Nanobody variants against the plasmid stabilization protein ParE

The starting design is a nanobody of 122 residues with no reliably predicted position on its target, the plasmid stabilization protein ParE from the Terrabacteria group. Every structure and binding effect described here is computed rather than measured.

Target sequence: MAFAMAAYDIEIADLAVEELKGIRVNDRRRVVDAIRNQLTHQPTVTTRNRKRLESAVPEFEHTPPVWELRVGEYRVFYDVDETGQVVYVRAVRRKQPGQTTEDIIA

Starting nanobody: EVQLVESGGRLVRTGGSLRLSCAASGRTSIFLKMGWFRQAPGKEREVVAAISVGSGRTWHADFVKGRFTISRDNAKNTVYLQMNSLKPEDTAVYYCAAGAFGYGRLEGLYYWGQGTQVTVSS

Backbone model:
């Protein structure tokens, strides 16, 4: 039995666009590469770099459940319209040592 | 670096057809979408058509539906815009774009070609 993996469209919200514009160009490229490579297929499958947020309520616009993609020191917050097969990237935040997820999404 | 090179723009008569091409080179692995935009003198740039790199799903602006078709080469580094039933209001510079943004948005992380002029005469 073989499964064809669905390919999701990826939409980047205005907030996330502005946040990406505000980081160093090489970091921006790494983050966008990771978004394409890791969220186009199976965006709601937990991996060492992708997890669902369980209890935190982000300050930015979102549709629960919200997911987090880890890219080095950056965290990409997204949600998924499974019916439409669309990933909505909502925010891109830098997480420094000692910060919690709640610190960077409030 | 990323380069997008458009070709195919020229003068055509009303009712005519034209095919635009856009060849992409460089670090194309960061493209989520490719598309065509246009800008007429004194107007804001507007999206004409787009194609998702992952799914291959296409979108066309209402003002070109039934007349223009975006497509992508299976080799994956060239997009086309087939333009049929051309009207004088289609006169514009047509830009190829690639980036990480949704349909219909001009803001964000787009790479742009130099543009190719399409002129539709009566």
């Amino acid at each position: 039995m073989a499964f064809a993996m669905a390919a999701y469209d990826i939409e980047i919200a205005d907030l996330a666009v502005e946040e990406l514009k505000g980081i160093r160009v090489n970091d921006r490229r790494r983050v966008v590469d990771a978004i394409r490579n890791q969220l186009t297929h199976q965006p709601t499958v937990t991996t060492r770099n992708r997890k669902r947020l369980e209890s935190a309520v982000p300050e930015f616009e979102h549709t629960p459940p919200v997911w987090e993609l880890r890219v080095g020191e950056y965290r990409v917050f997204y949600d998924v319209d499974e019916t439409g097969q669309v990933v909505y990237v909502r925010a891109v935040r830098r997480k420094q040592p000692g910060q919690t997820t709640e610190d960077i999404i409030a | 670096e990323v380069q997008l090179v458009e070709s195919g723009g020229r003068l055509v008569r009303t009712g005519g057809s034209l095919r635009l091409s856009c060849a992409a080179s460089g670090r194309t692995s960061i493209f989520l979408k490719m598309g065509w935009f246009r800008q007429a003198p004194g107007k804001e740039r507007e999206v004409v058509a787009a194609i998702s790199v992952g799914s291959g799903r296409t979108w066309h602006a209402d003002f070109v539906k039934g007349r223009f078709t975006i497509s992508r080469d299976n080799a994956k580094n060239t997009v086309y815009l087939q333009m049929n039933s051309l009207k004088p209001e289609d006169t514009a510079v047509y830009y190829c774009a690639a980036g990480a943004f949704g349909y219909g948005r001009l803001e964000g992380l787009y790479y742009w070609g130099q543009g190719t002029q399409v002129t539709v005469s009566s």

Residues are numbered sequentially along each chain, not by an antibody scheme. Each variant is made from, and compared with, the best design so far, called the template.

Is it true that L109Y, in the binder's CDR3 loop, would leave binding unaffected? No, predicted binding drops. A larger aromatic side chain takes the place of leucine, but neither design docks reliably, so contacts cannot explain the loss.

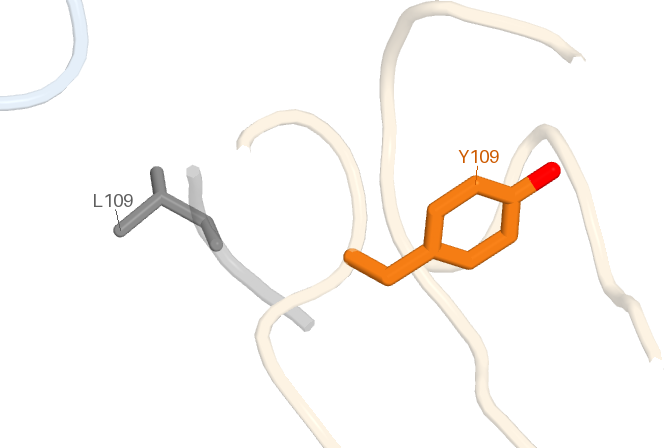
L109Y, with the old binder laid onto the new pose, the old side chain gray and the new one orange; target residues, blue in close-ups, are too distant to appear here. Dashes in these pictures mark polar contacts in a single prediction; some don't hold up in repeat predictions, and the text doesn't count them.

Is G102Y, also in CDR3, expected to keep, gain or lose binding? It is likely to keep about the same binding. Adding a large ring leaves the binder's placement uncertain, and the template stays as it is.

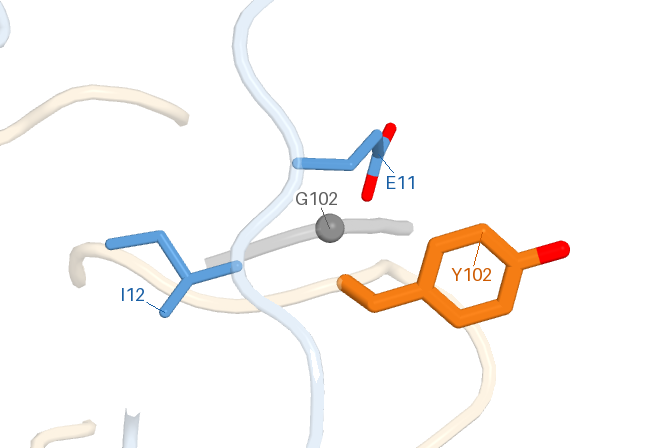
G102Y beside target E11 and I12.

Does pairing I30K with L32W in CDR1 lose or gain affinity? It loses predicted affinity. A positive charge and a bulky ring arrive together, and this variant cannot separate their effects.

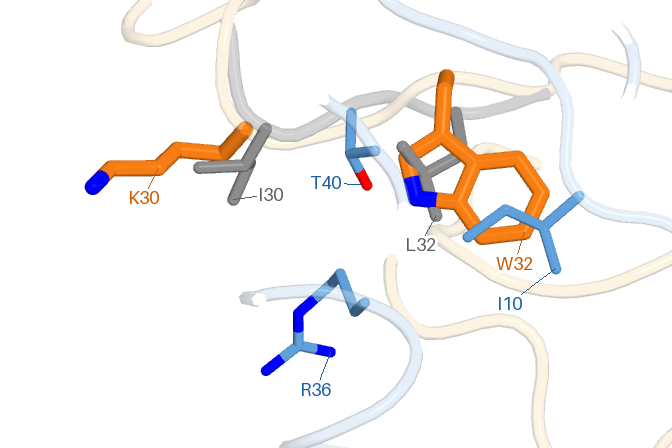
I30K and L32W near target I10, R36 and T40, with the old binder laid onto the new pose.

What is the call on L32K in CDR1: keep, cut or indifferent? Cut, since modelled binding worsens. The position may prefer a hydrophobic side chain to a charged one, though there is no dependable structure to confirm it.

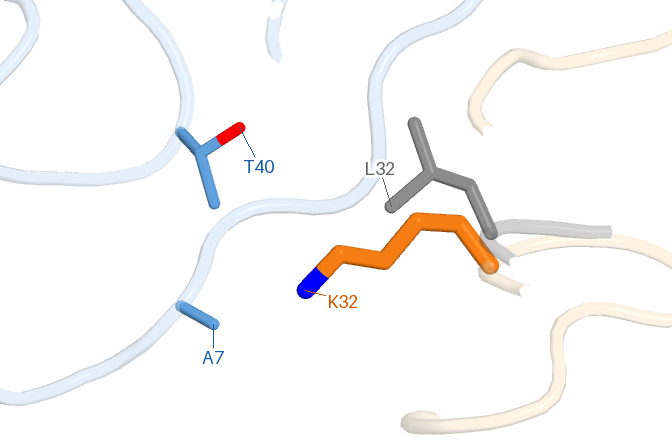
L32K near target A7 and T40, with the old binder laid onto the new pose.

What is the verdict on F101V in CDR3? Neutral, by prediction. Trading the ring for a small branched side chain does nothing to settle the docking, and the replacement is not carried forward.

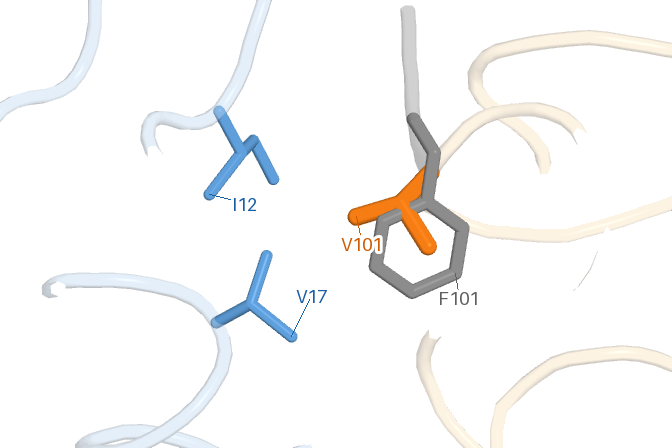
F101V beside target I12 and V17.

Would L32D leave binding unchanged? No, binding is expected to fall. Both charges now fare worse at this CDR1 position, which suggests that losing leucine matters more than the sign of the charge.

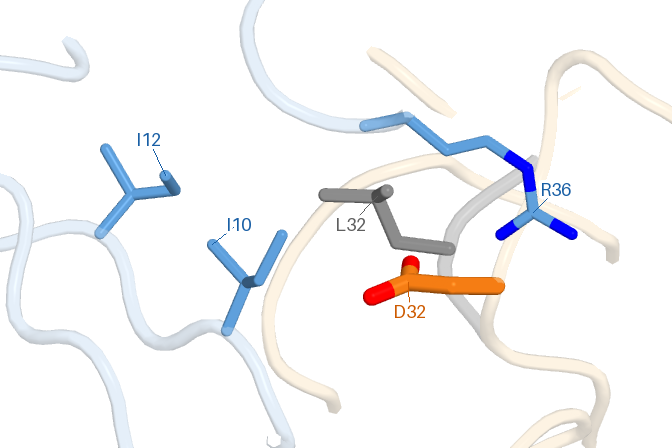
L32D beside target I10, I12 and R36.

Should F101S together with L109V keep, gain or lose binding? The pair is predicted to lose binding. Both replacements remove hydrophobic surface from CDR3, but there are no trustworthy contacts, and neither can be blamed alone.

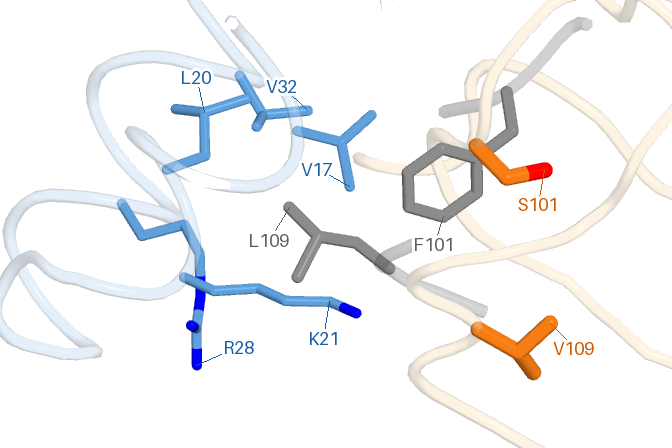
F101S and L109V with target V17, L20, K21, R28 and V32.

Does I30K by itself raise or lower affinity relative to the template? It lowers computed affinity. A long, positive side chain seems unsuited to this CDR1 position, although the complex is too uncertain to show why.

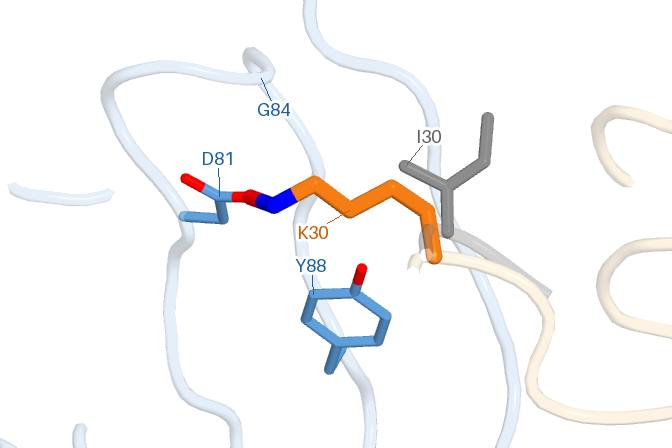
I30K near target D81, G84 and Y88, with the old binder laid onto the new pose.

Is L32W alone one to keep, cut or shrug at? Cut, as predicted binding weakens. Docking remains unresolved, but with tryptophan, lysine and aspartate all behind leucine, a moderately sized aliphatic side chain appears to fit this CDR1 position best.

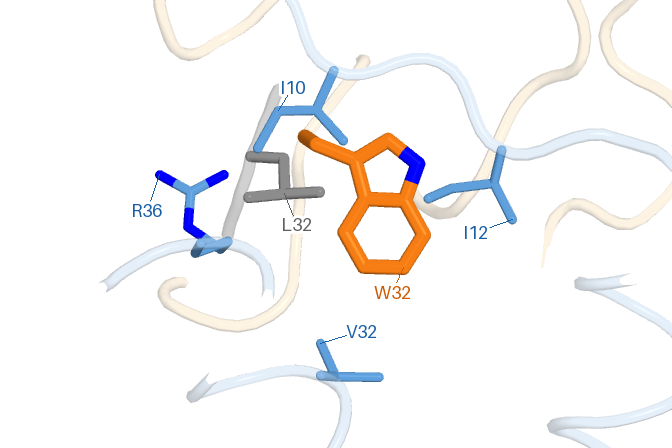
L32W beside target I10, I12, V32 and R36.

And the verdict on I30S in CDR1? Beneficial for predicted binding, and this variant becomes the template. The binder now takes a well-defined position, with its S30 resting against V32 on a target helix. Serine is small and polar, and may fit beside that helix more easily than isoleucine or lysine.

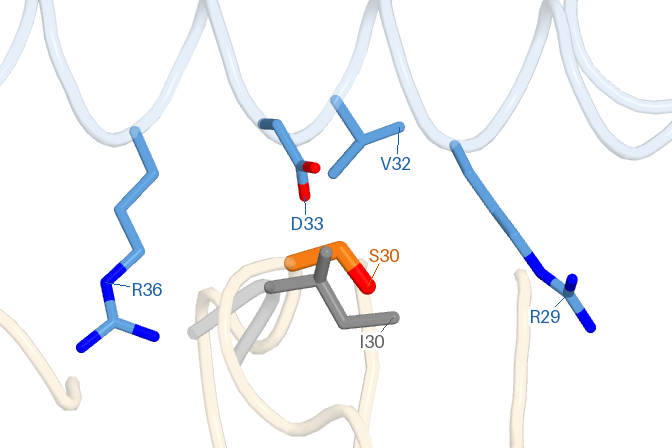
I30S beside target R29, V32, D33 and R36.

Is binding unaffected by S52F in CDR2 combined with L109Q in CDR3? No, modelled binding drops sharply. In the template, binder S52 hydrogen bonds to target D9, while binder L109 lies against target L20, K21 and R28. The variant no longer docks reliably. Phenylalanine cannot make that hydrogen bond and glutamine is a poor substitute for nonpolar packing, so either could be responsible.

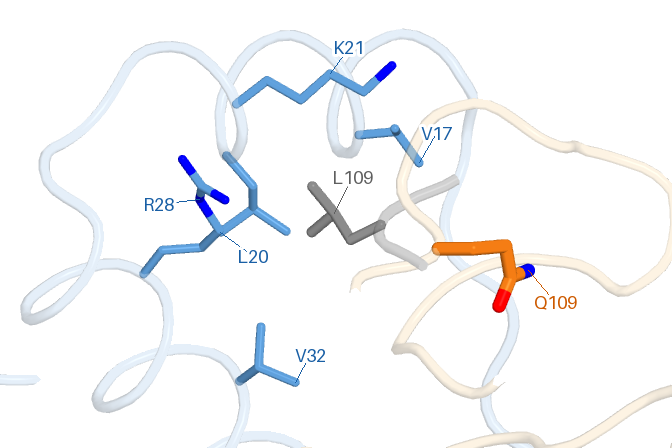
L109Q with target V17, L20, K21, R28 and V32, the variant laid onto the earlier design's pose.

Is F31W in CDR1, paired with L109Q, likely to keep, gain or lose binding? It is expected to lose a great deal. The template's F31 makes a backbone hydrogen bond to target R36, whereas the variant has no settled placement. Glutamine at binder position 109 is common to both large losses, which makes it a suspect, but it is never tested alone.

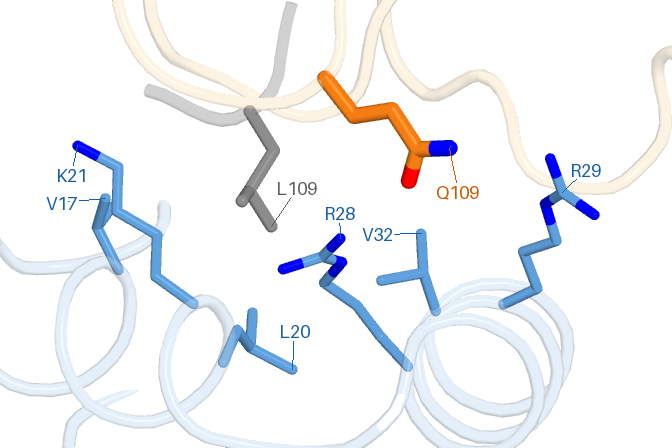
L109Q among target V17, L20, K21, R28, R29 and V32.

Do R27K in CDR1 and L109I in CDR3 together lose or gain affinity? They gain predicted affinity, and both enter the template. Binder R27 forms a salt bridge with target D33, while K27 has no consistent partner in this variant. Binder I109 covers target L20, K21 and R28 just as leucine does. Isoleucine may fit that patch better, but the contacts do not explain the gain, and neither replacement can take the credit alone.

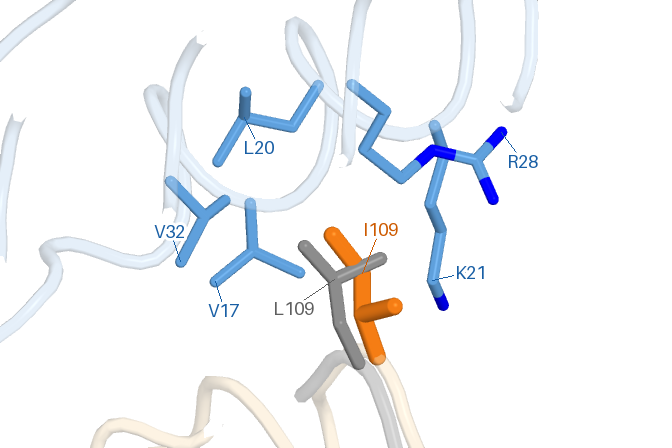
L109I among target V17, L20, K21, R28 and V32.

What is the call on G102N in CDR3: keep, cut or indifferent? Keep, because computed binding improves greatly, making this the new template. Glycine only grazes target E11. Asparagine packs against target E11 and I12 and hydrogen bonds to the backbone of I12, though a hydrogen bond from binder S29 to target D33 is lost. The short amide probably suits the exposed backbone of this strand. Tyrosine brings no gain here on the starting design, which hints that bulk alone is not enough.

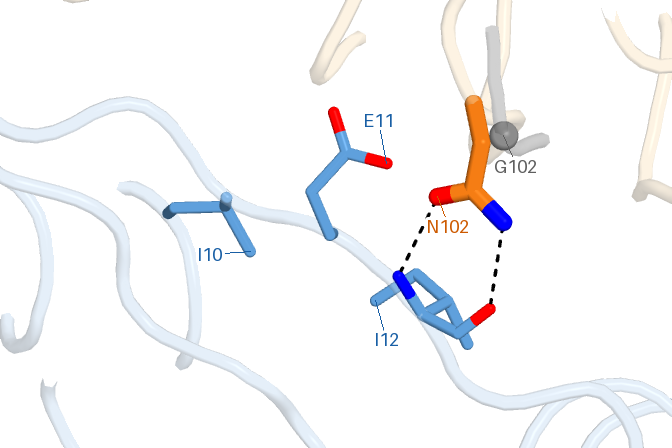
G102N beside target I10, E11 and I12.

What is the verdict on G108R in CDR3? Strongly detrimental to predicted binding, so the template stands. Binder G108 just brushes target V17 and K21, and with arginine the complex loses its defined arrangement. A long, positive side chain may crowd the helix or repel target K21, or the loop may need glycine's flexibility.

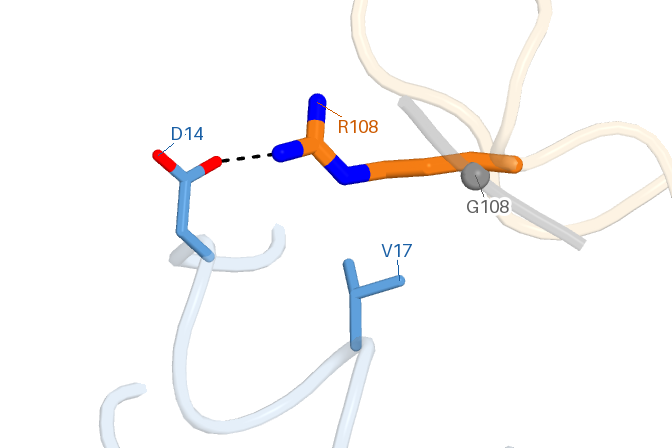
G108R beside target D14 and V17.

Would S29A with S30V, both in CDR1, leave binding as it is? No, binding is predicted to drop, and neither is kept. Binder S29 makes a backbone hydrogen bond to target R36, which A29 hardly reaches. Binder V30 retains serine's contacts with target R29 and V32 and adds D33. Elsewhere, binder Y110 gains packing against target R28 and binder K27 is no longer near the like charge of target R29. However, binder T28 loses its backbone hydrogen bond to target R36, and binder I109 loses contact with target L20. The loop probably shifts, giving up more in hydrogen bonds than it gains in packing.

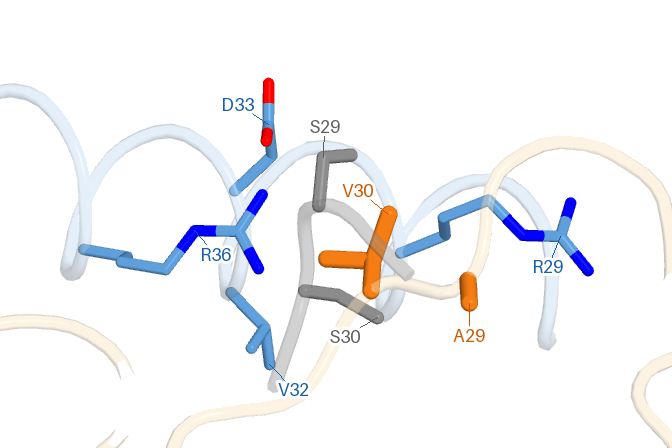
S29A and S30V beside target R29, V32, D33 and R36.

The best design overall carries R27K, I30S, G102N and L109I. Its interface is confidently modelled, and it is predicted to bind far better than the start.

Final sequence: EVQLVESGGRLVRTGGSLRLSCAASGKTSSFLKMGWFRQAPGKEREVVAAISVGSGRTWHADFVKGRFTISRDNAKNTVYLQMNSLKPEDTAVYYCAAGAFNYGRLEGIYYWGQGTQVTVSS

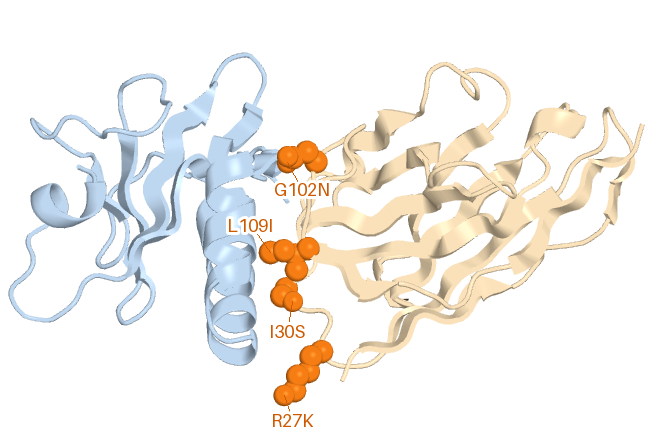
The whole final complex, with the target pale blue, the binder pale orange and the side chains that differ from the start as orange spheres.

What, then, does ParE want from a binder? Along the target strand from D9 to I12, the predictions favor polar partners. Binder N102, the clearest single gain, hydrogen bonds to the backbone of target I12, while binder K33 bonds to the backbone of target I10 and forms a salt bridge with E11. Binder S52, S55, R57 and Y103 engage target D9, and binder R105 pairs with target D14 just beyond the strand.

Against the helices, the predictions favor compact side chains and aliphatic packing. That means a small serine at binder position 30, with binder T28, S29 and F31 making backbone hydrogen bonds to target R36. It also means leucine at binder position 32, nestled among target I10, I12, V32, I35 and R36, and isoleucine or leucine at binder position 109, against target L20, K21 and R28.

On the binder, the predictions argue against charge or a large ring at 32, lysine at 30, arginine in place of glycine at 108 and tyrosine at 109. L109Q, S52F, F31W, F101S, L109V, S29A and S30V also call for caution, although each is seen only as half of a losing pair.